The surface that this minibinder covered on its target, an Mth938-like domain-containing protein from Alphaproteobacteria, had three main parts: a loop bearing methionine and leucine, a strand with accessible backbone, and a helix with both charged and nonpolar side chains. Arginines and acidic residues were scattered around them. The 88-residue binder lay across this surface with its first two helices.

Target sequence: MDITPLIPSGRQIVKGYGDGGFTISGIRWEGSVLVLPDRTQSWGVTELSQVTEESLSPILNLAERPRLLLLGCGQRMALVPAALRMALRQAGITLELMDTGGACRTYNVLVSEERSVAAALIAV

Starting binder sequence: SEERLDELEAILKARLKVLKKDIRTVAEMIERGEVSEDDREYLVEQFERRLARVVESVEKLDELRGESNEELAEKIEEIRRLIERLKQ

Folding the sequences together gives this model.
């Protein structure tokens, strides 16, 4: 069955997470995802050590970059190299680190407040 | 409506709970020597920013209800103290 939304809202909402994936805007996503202002896409990152400027290129290449990027680190909040944080800052993007569940909930709240935000979510 | 305001209040409590959990996680990492001074400064700035956003939302809730929410205010002050401890 081909279910294609005629006029997607563009607003992405994370309805669920866990069992190695997410439920976002009515679709089950297996593995990690990038949640952009108007779409969601698969992300080939499975753990925090794989996150690089290159792995975030879909966000960096947006015509209008989000002011805030939430990085869902997995089961627990963790750190990324300072160089990555600085590269994002140079692109006008503030990076915030939190566990994946926290990132999902924070993302939904900030979107409802119409803030400029995207999320990079490592599956748990 | 009053039901929507109750929902907003519950969301704000949940956001403060997550923030407190993340701060405690970082405190544990610092205790184990896993956080550089630069990383500590970055994380403190992140927590301050996250708290400021919740405070803004609490101020809006208080305005809509016409009264201060003492429970949320206490939780916010607890988190301020936790963030200050990370700076030391």
């Amino acid at each position: 069955m081909d279910i294609t939304p005629l006029i997607p809202s563009g607003r992405q909402i994370v309805k669920g997470y866990g069992d190695g994936g997410f439920t976002i805007s009515g679709i089950r996503w297996e593995g990690s995802v990038l949640v952009l202002p108007d779409r969601t896409q698969s992300w080939g990152v499975t753990e925090l050590s794989q996150v690089t400027e290159e792995s975030l290129s879909p966000i960096l290449n947006l015509a209008e970059r989000p002011r805030l990027l939430l990085l869902g680190c997995g089961q627990r909040m963790a750190l990324v190299p300072a160089a990555l944080r600085m590269a994002l800052r140079q692109a006008g993007i503030t990076l915030e680190l939190m566990d994946t569940g926290g990132a999902c909930r924070t993302y939904n709240v900030l979107v409802s407040e119409e803030r400029s935000v995207a999320a990079a979510l490592i599956a748990v | 409506s009053e039901e929507r305001l109750d929902e907003l209040e519950a969301i704000l409590k949940a956001r403060l709970k997550v923030l407190k959990k993340d701060i405690r996680t970082v405190a544990e990492m610092i205790e184990r020597g896993e956080v550089s001074e630069d990383d500590r400064e970055y994380l403190v700035e992140q927590f301050e920013r996250r708290l400021a956003r919740v405070v803004e939302s609490v101020e809006k809730l208080d305005e809509l209800r016409g009264e201060s929410n003492e429970e949320l205010a206490e939780k916010i002050e607890e988190i301020r103290r936790l963030i200050e401890r990370l700076k030391q």

All structures here were computed, and every change in binding was a prediction rather than a measurement. Each candidate added one or two binder mutations to the best design so far.

## Candidate 1: E28V

In the binder's first helix, E28 formed a salt bridge with target R76. Replacing it with valine left predicted affinity about the same. V28 made no steady contact with the target, which suggested that the bridge contributed little. The starting design was kept.

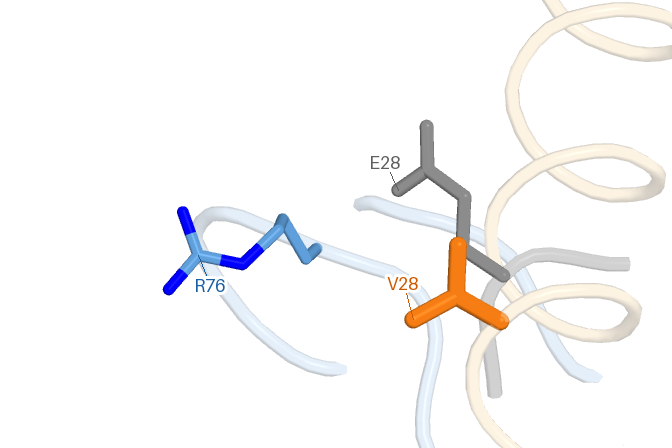
E28V beside target R76, with the old side chain in gray, the new one in orange and target residues in blue. Dashes in these pictures mark polar contacts in a single prediction; the description keeps to bonds found in a majority of the models.

## Candidate 2: Y42A

Y42, in the binder's second helix, rested against target R85 and L97 and hydrogen-bonded to the backbone of target L95. With alanine there, predicted affinity decreased sharply, and the mutation was dropped. The binder could no longer be placed reliably on the target. A methyl group offers neither a ring nor a hydroxyl, so an anchor had probably been removed.

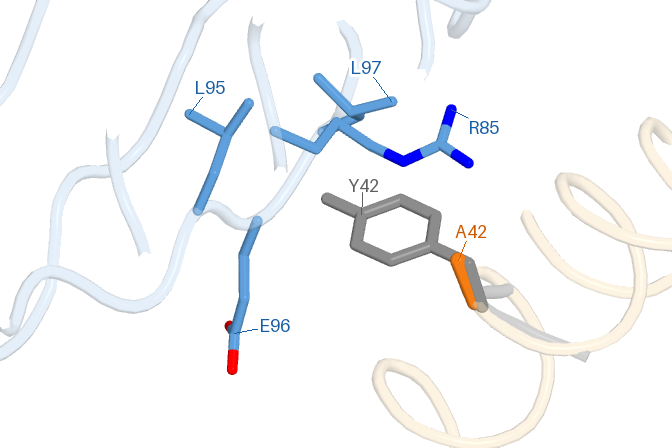
Y42A laid onto the earlier design's pose, with target R85, L95, E96 and L97.

## Candidate 3: R53E

This mutation reversed the charge of a second-helix arginine that paired with target E96 and lay against target L110 and R115. Predicted affinity decreased, so R53 stayed. E53 formed a salt bridge with target R115, but binder E56 lost its own bridge to that arginine, and binder S57 lost its hydrogen bond to target E113. The new pairing apparently could not replace the network it disturbed.

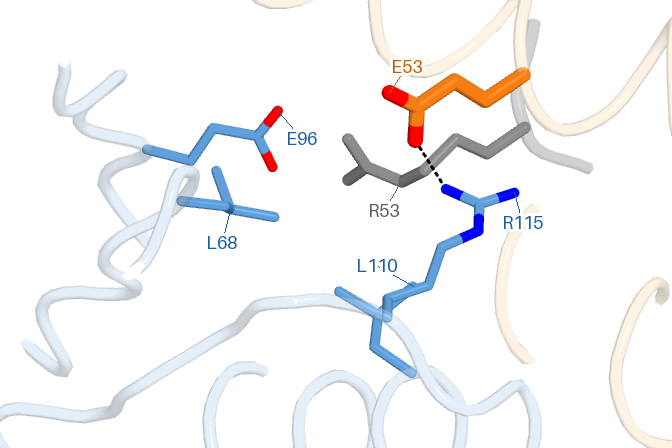
R53E among target L68, E96, L110 and R115.

## Candidate 4: D22N and V26F

Both of these first-helix residues touched target M77, and D22 also sat near another negative charge, target D99. Changing them together increased predicted affinity, giving a new best design so far.

N22 and F26 both stayed against target M77, and N22 now hydrogen-bonded to target D99. The neutral amide plausibly turned a repulsion into an attraction, while the aromatic ring may have covered the methionine better. This candidate could not separate their contributions.

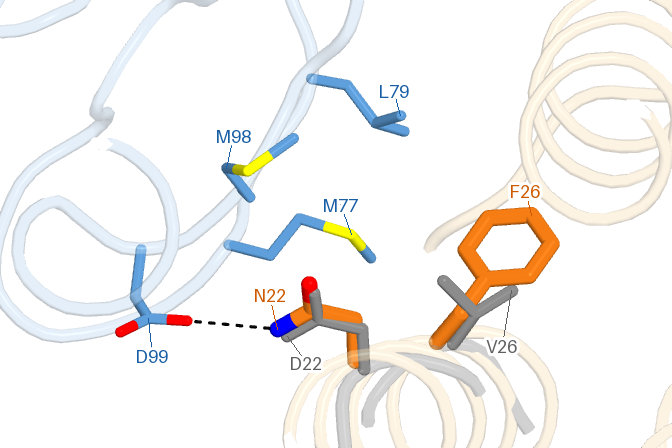
D22N and V26F with target M77, L79, M98 and D99.

## Candidate 5: D38E

D38, in the second helix, only grazed target R85. Lengthening it to glutamate made no real difference to predicted affinity and was not kept. E38 brushed target A82 and R85, while binder V18 settled against target G102. Position 38 seemed too peripheral for extra reach to matter.

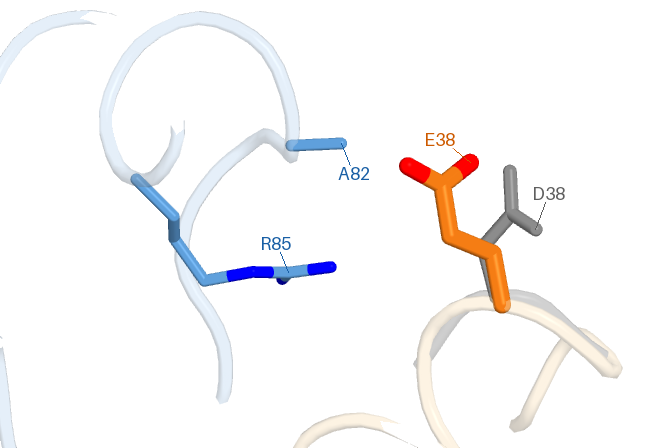
D38E near target A82 and R85.

## Candidate 6: R15L and N22I

In the first helix, R15 touched target V109 and formed a salt bridge with target E113, while N22 touched target M77 and hydrogen-bonded to target D99. Making both hydrophobic caused a large decrease in predicted affinity, and the pair was discarded. No trustworthy bound arrangement emerged, so there were no new contacts to read. Lost polar interactions were a possible cause, but either mutation, or both, could have been responsible.

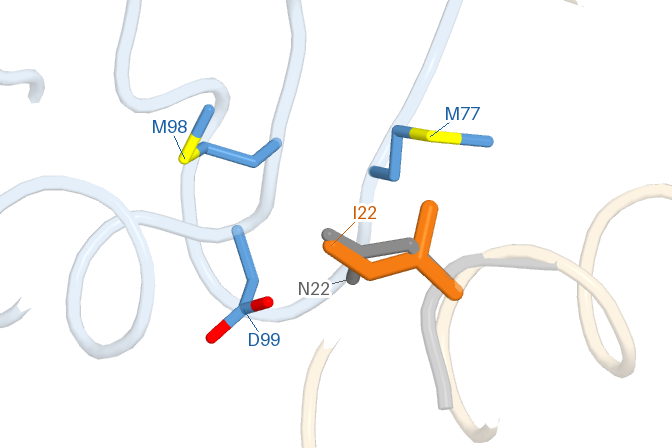
N22I overlaid on the earlier design's pose, with target M77, M98 and D99.

## Candidate 7: E67V

E67 sat in a binder loop and had no lasting contact with the target. Predicted affinity was essentially unchanged with valine, which found no partner either, the likely reason it mattered so little. Elsewhere, binder V18 met target G102 and binder N22 met target M98, without evident benefit. E67 was retained.

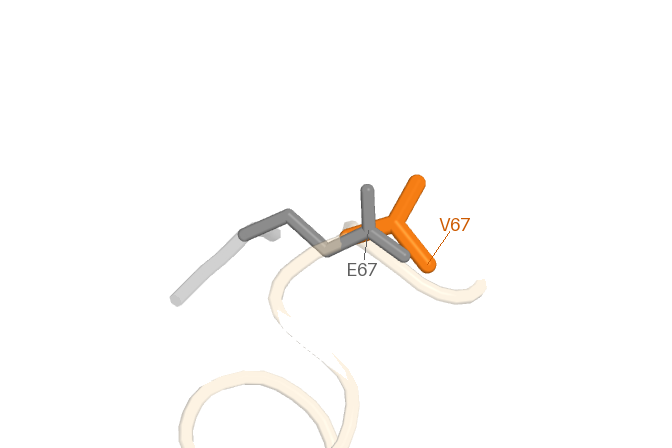
E67V, with no target residue close enough to be drawn.

## Candidate 8: Q46G

From the second helix, Q46 lay along target E96 and L97 and hydrogen-bonded to the latter's backbone. Predicted affinity decreased steeply when glycine took its place, so glutamine stayed.

G46 had no stable contact, and the losses reached the first helix: binder K21 gave up its salt bridge to target D99, and binder F26 left target M77. Removing the side chain probably loosened the hold on the target strand, and glycine's flexibility may also have weakened the helix.

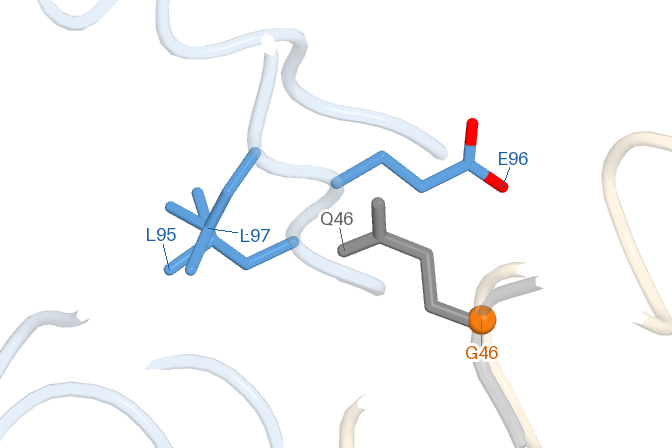
Q46G opposite target L95, E96 and L97.

## Candidate 9: D39Q and L43M

In the second helix, D39 touched target L79 and formed a salt bridge with target R85, while L43 nestled against target M77 and L79. The double mutation greatly decreased predicted affinity and was set aside.

Q39 still touched target L79 but lacked the bridge, and M43 contacted target M77 and L97. The binder shifted, picking up some first-helix packing while losing the salt bridges from R15 to target E113 and from K21 to target D99. The missing charge, the reshaped hydrophobic side chain or both may have unseated it.

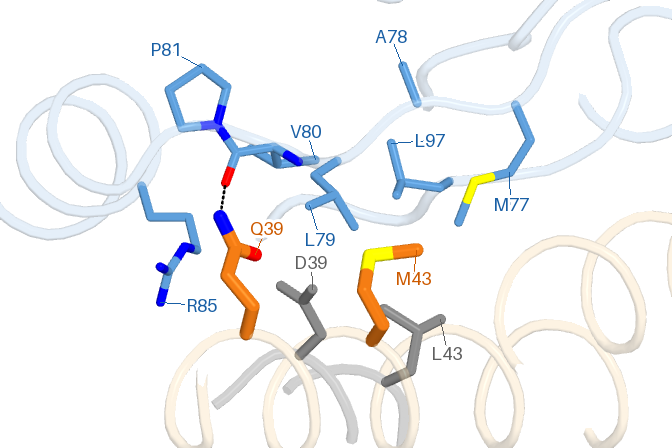
D39Q and L43M with nearby target residues, including M77, L79, R85 and L97.

## Candidate 10: V18D

V18, in the first helix, made only glancing contact with target G102. Aspartate in its place increased predicted affinity, and this became the best design so far.

D18 sat against target G102 and formed a salt bridge with target R105. That pairing seemed to outweigh two possible costs: the new carboxylate was close to target D99, and binder R15 lost its bridge to target E113.

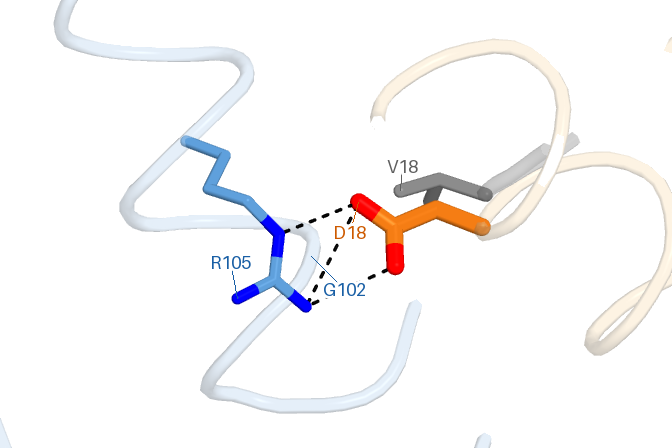
V18D with target G102 and R105.

## Candidate 11: S1V and S57E

S1, at the binder's N terminus, had no regular partner on the target, whereas S57, in the second helix, hydrogen-bonded to target E113. Predicted affinity held roughly level after both were changed, and neither mutation was kept. V1 remained uninvolved, and E57 put a negative charge beside target E113. Binder D18 was also no longer close to target D99, so the effects may have offset each other, or the serine's bond may have counted for little.

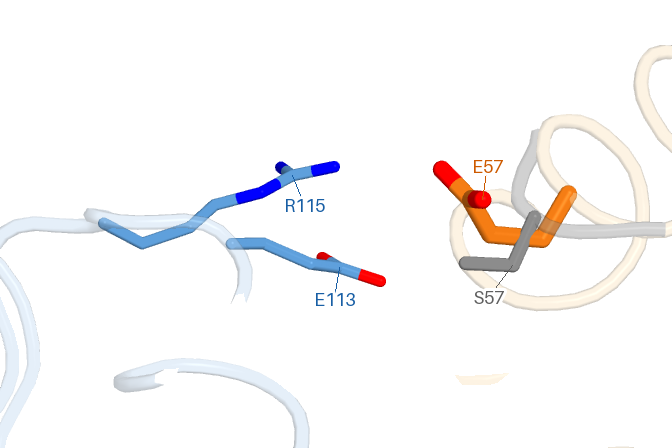
S57E near target E113 and R115.

## Candidate 12: D38P

Here proline replaced the second-helix aspartate that skimmed target R85. There was no appreciable change in predicted affinity, and D38 stayed. P38 skimmed the same arginine. Proline often disrupts helices, but it was perhaps tolerated because this position lay near the start of one.

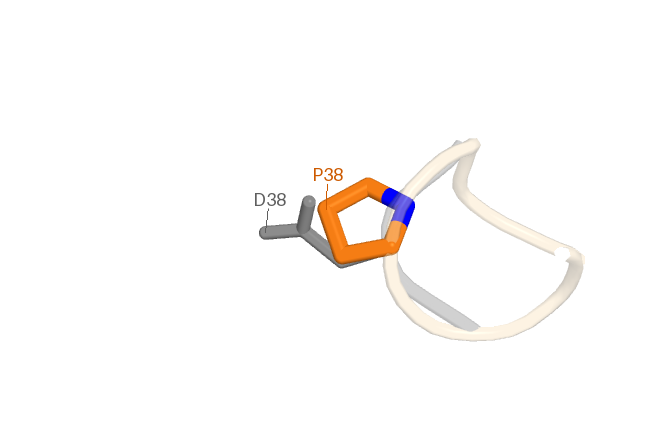
D38P, with no target residue near enough to appear.

## Candidate 13: Q46H

Histidine was substituted for the glutamine that contacted target E96 and L97 and bonded to the strand's backbone. The result was a decrease in predicted affinity, and the mutation went no further.

H46 preserved those interactions and also reached target M77. The rest of the interface rearranged, however: despite some new contacts, binder R15, D18 and N22 came away from target V109, G102 and M98, respectively. The rigid ring may have made the backbone bond at the expense of the wider fit.

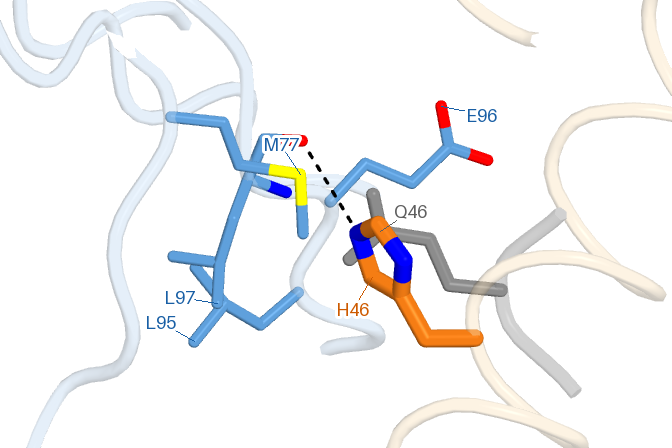
Q46H with target M77, L95, E96 and L97.

## Candidate 14: N22I

Binder N22 now lay against target M77 and M98 while hydrogen-bonding to target D99. Isoleucine, introduced alone this time, decreased predicted affinity by a wide margin and was rejected.

I22 touched both methionines but could not make the hydrogen bond. Nearby contacts were reshuffled, with binder F26 gaining target L79, binder M29 losing it, and binder L43 leaving target M77. The likely lesson was that target D99 needed a polar partner here, and that this mutation could have accounted for the result of candidate 6.

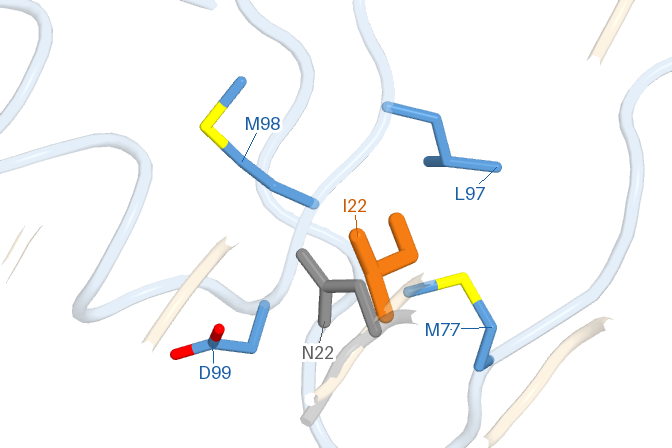
N22I with target M77, L97, M98 and D99.

## Candidate 15: R50Y

R50, in the second helix, leaned on target E96 and M98. Tyrosine gave about the same predicted affinity and was not adopted. Y50 stayed on target M98 and hydrogen-bonded to target T106. Binder N22 gained a bond to the backbone of target D99, while binder R53 slipped off target L110, so gains and losses may have balanced.

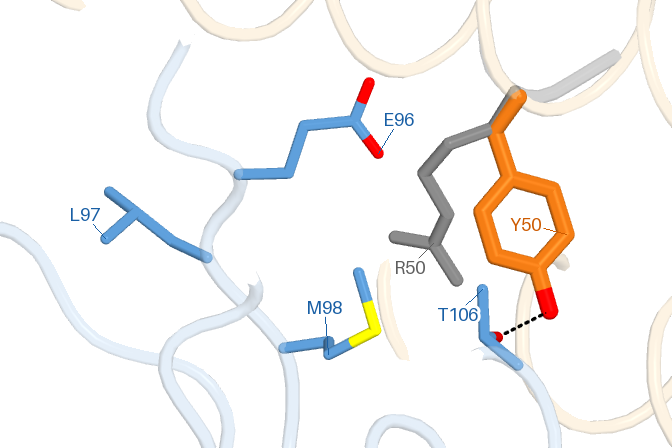
R50Y with target E96, L97, M98 and T106.

## Candidate 16: F26Y

This mutation added a hydroxyl to the first-helix ring resting on target M77. Predicted affinity hardly moved, and F26 remained. Y26 touched target M77, A78 and L79 and hydrogen-bonded to the alanine's backbone. Among other changes, binder M29 lost target L79 and binder L43 lost target M77. The tyrosine seemed to redistribute contact around the target loop without improving the fit.

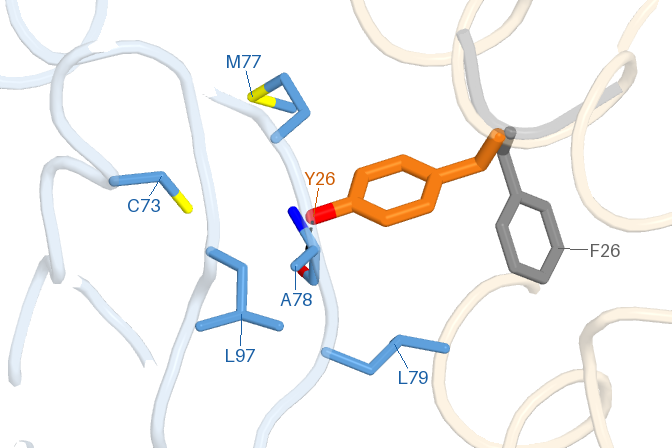
F26Y with target C73, M77, A78, L79 and L97.

## Candidate 17: F47I

F47 reached target M77 from the second helix. With the smaller isoleucine, predicted affinity stayed much as it was, and the best design so far was unchanged. I47 had no persistent target contact, and binder L43 also lost target M77. However, binder T25 moved onto that methionine and binder Y42 onto target L97, which may have compensated.

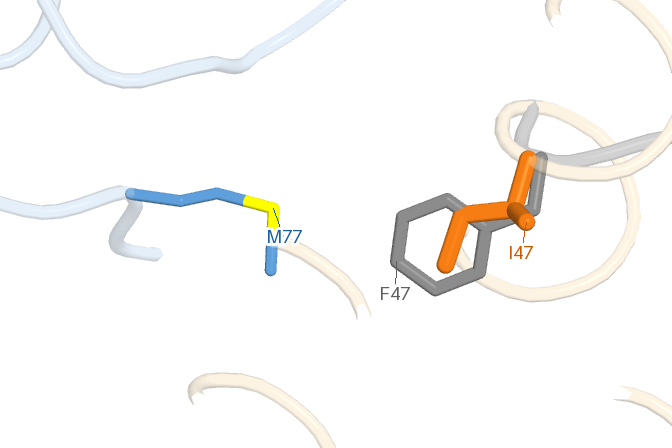
F47I beside target M77.

## Candidate 18: R15L

Binder R15 still touched target V109, though its salt bridge had been absent since V18D. Changing it alone to leucine increased predicted affinity, and the mutation was carried forward.

L15 fitted against R105, T106 and V109 on the target helix. Leucine probably suited the nonpolar parts of those side chains, and it removed a positive charge from the vicinity of a target arginine. In candidate 6, any such benefit may have been masked by N22I, although that design also lacked D18.

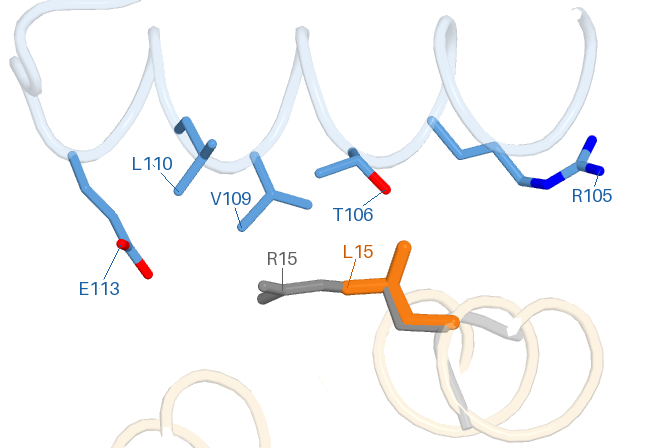
R15L with target R105, T106, V109, L110 and E113.

## Candidate 19: D39E and Q46Y

In the second helix, D39 touched target L79 and paired with target R85, while Q46 contacted target E96 and L97 and held the latter's backbone. Enlarging both brought a large decrease in predicted affinity, so neither mutation was kept.

E39 stayed on target L79 but lost the salt bridge despite keeping its charge. Y46 retained the backbone bond and touched target M77 and E96. As with histidine at 46, binder D18 and N22 lost target G102 and M98. A bulky ring may again have disturbed the fit, though its effect could not be separated from that of D39E.

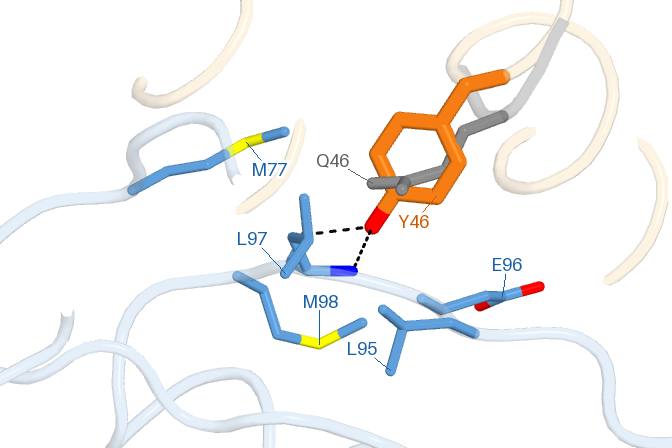
Q46Y with target M77, L95, E96, L97 and M98.

## The final design and what the target favored

The best design overall was candidate 18, which carried R15L, V18D, D22N and V26F, all in the first helix. Its predicted affinity was greatly increased over the start, and its interface was modelled with confidence.

Final binder sequence: SEERLDELEAILKALLKDLKKNIRTFAEMIERGEVSEDDREYLVEQFERRLARVVESVEKLDELRGESNEELAEKIEEIRRLIERLKQ

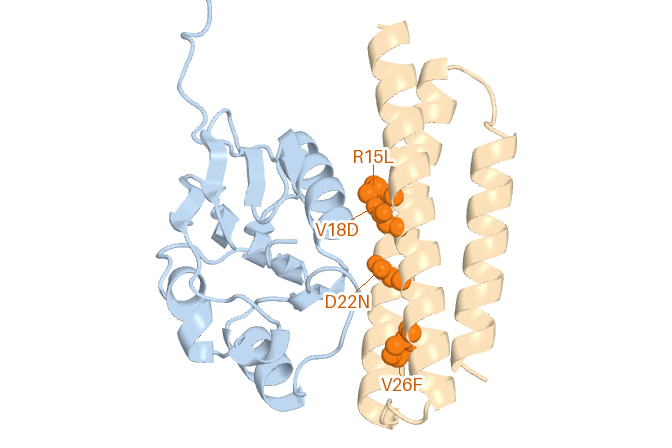
The whole final complex, with the target in pale blue, the binder in pale orange and the side chains that differ from the start as orange spheres.

On the binder's second helix, the predictions favored keeping Y42 and Q46, which hydrogen-bonded to the backbone of the target strand, and a positive R53 opposite target E96. They disfavored alanine at 42, glycine or a ring at 46, and charge reversal at 53. Binder D39, paired with target R85, and binder L43, on the target's hydrophobic loop, also looked worth preserving, though both were changed only in double mutations.

On the first helix, the predictions favored leucine at 15 against the target helix, an acid at 18 for target R105, and a neutral hydrogen-bonding amide at 22 for target D99, where isoleucine was a substitution to avoid. Either phenylalanine or tyrosine fitted at 26 over target M77, though the ring's own benefit was never isolated. The changes tried at binder positions 28, 38, 47, 50 and 57 mattered little. Overall, predicted binding was strongest when the hold on the target strand stayed intact and each first-helix side chain matched the charge or polarity of the patch it faced.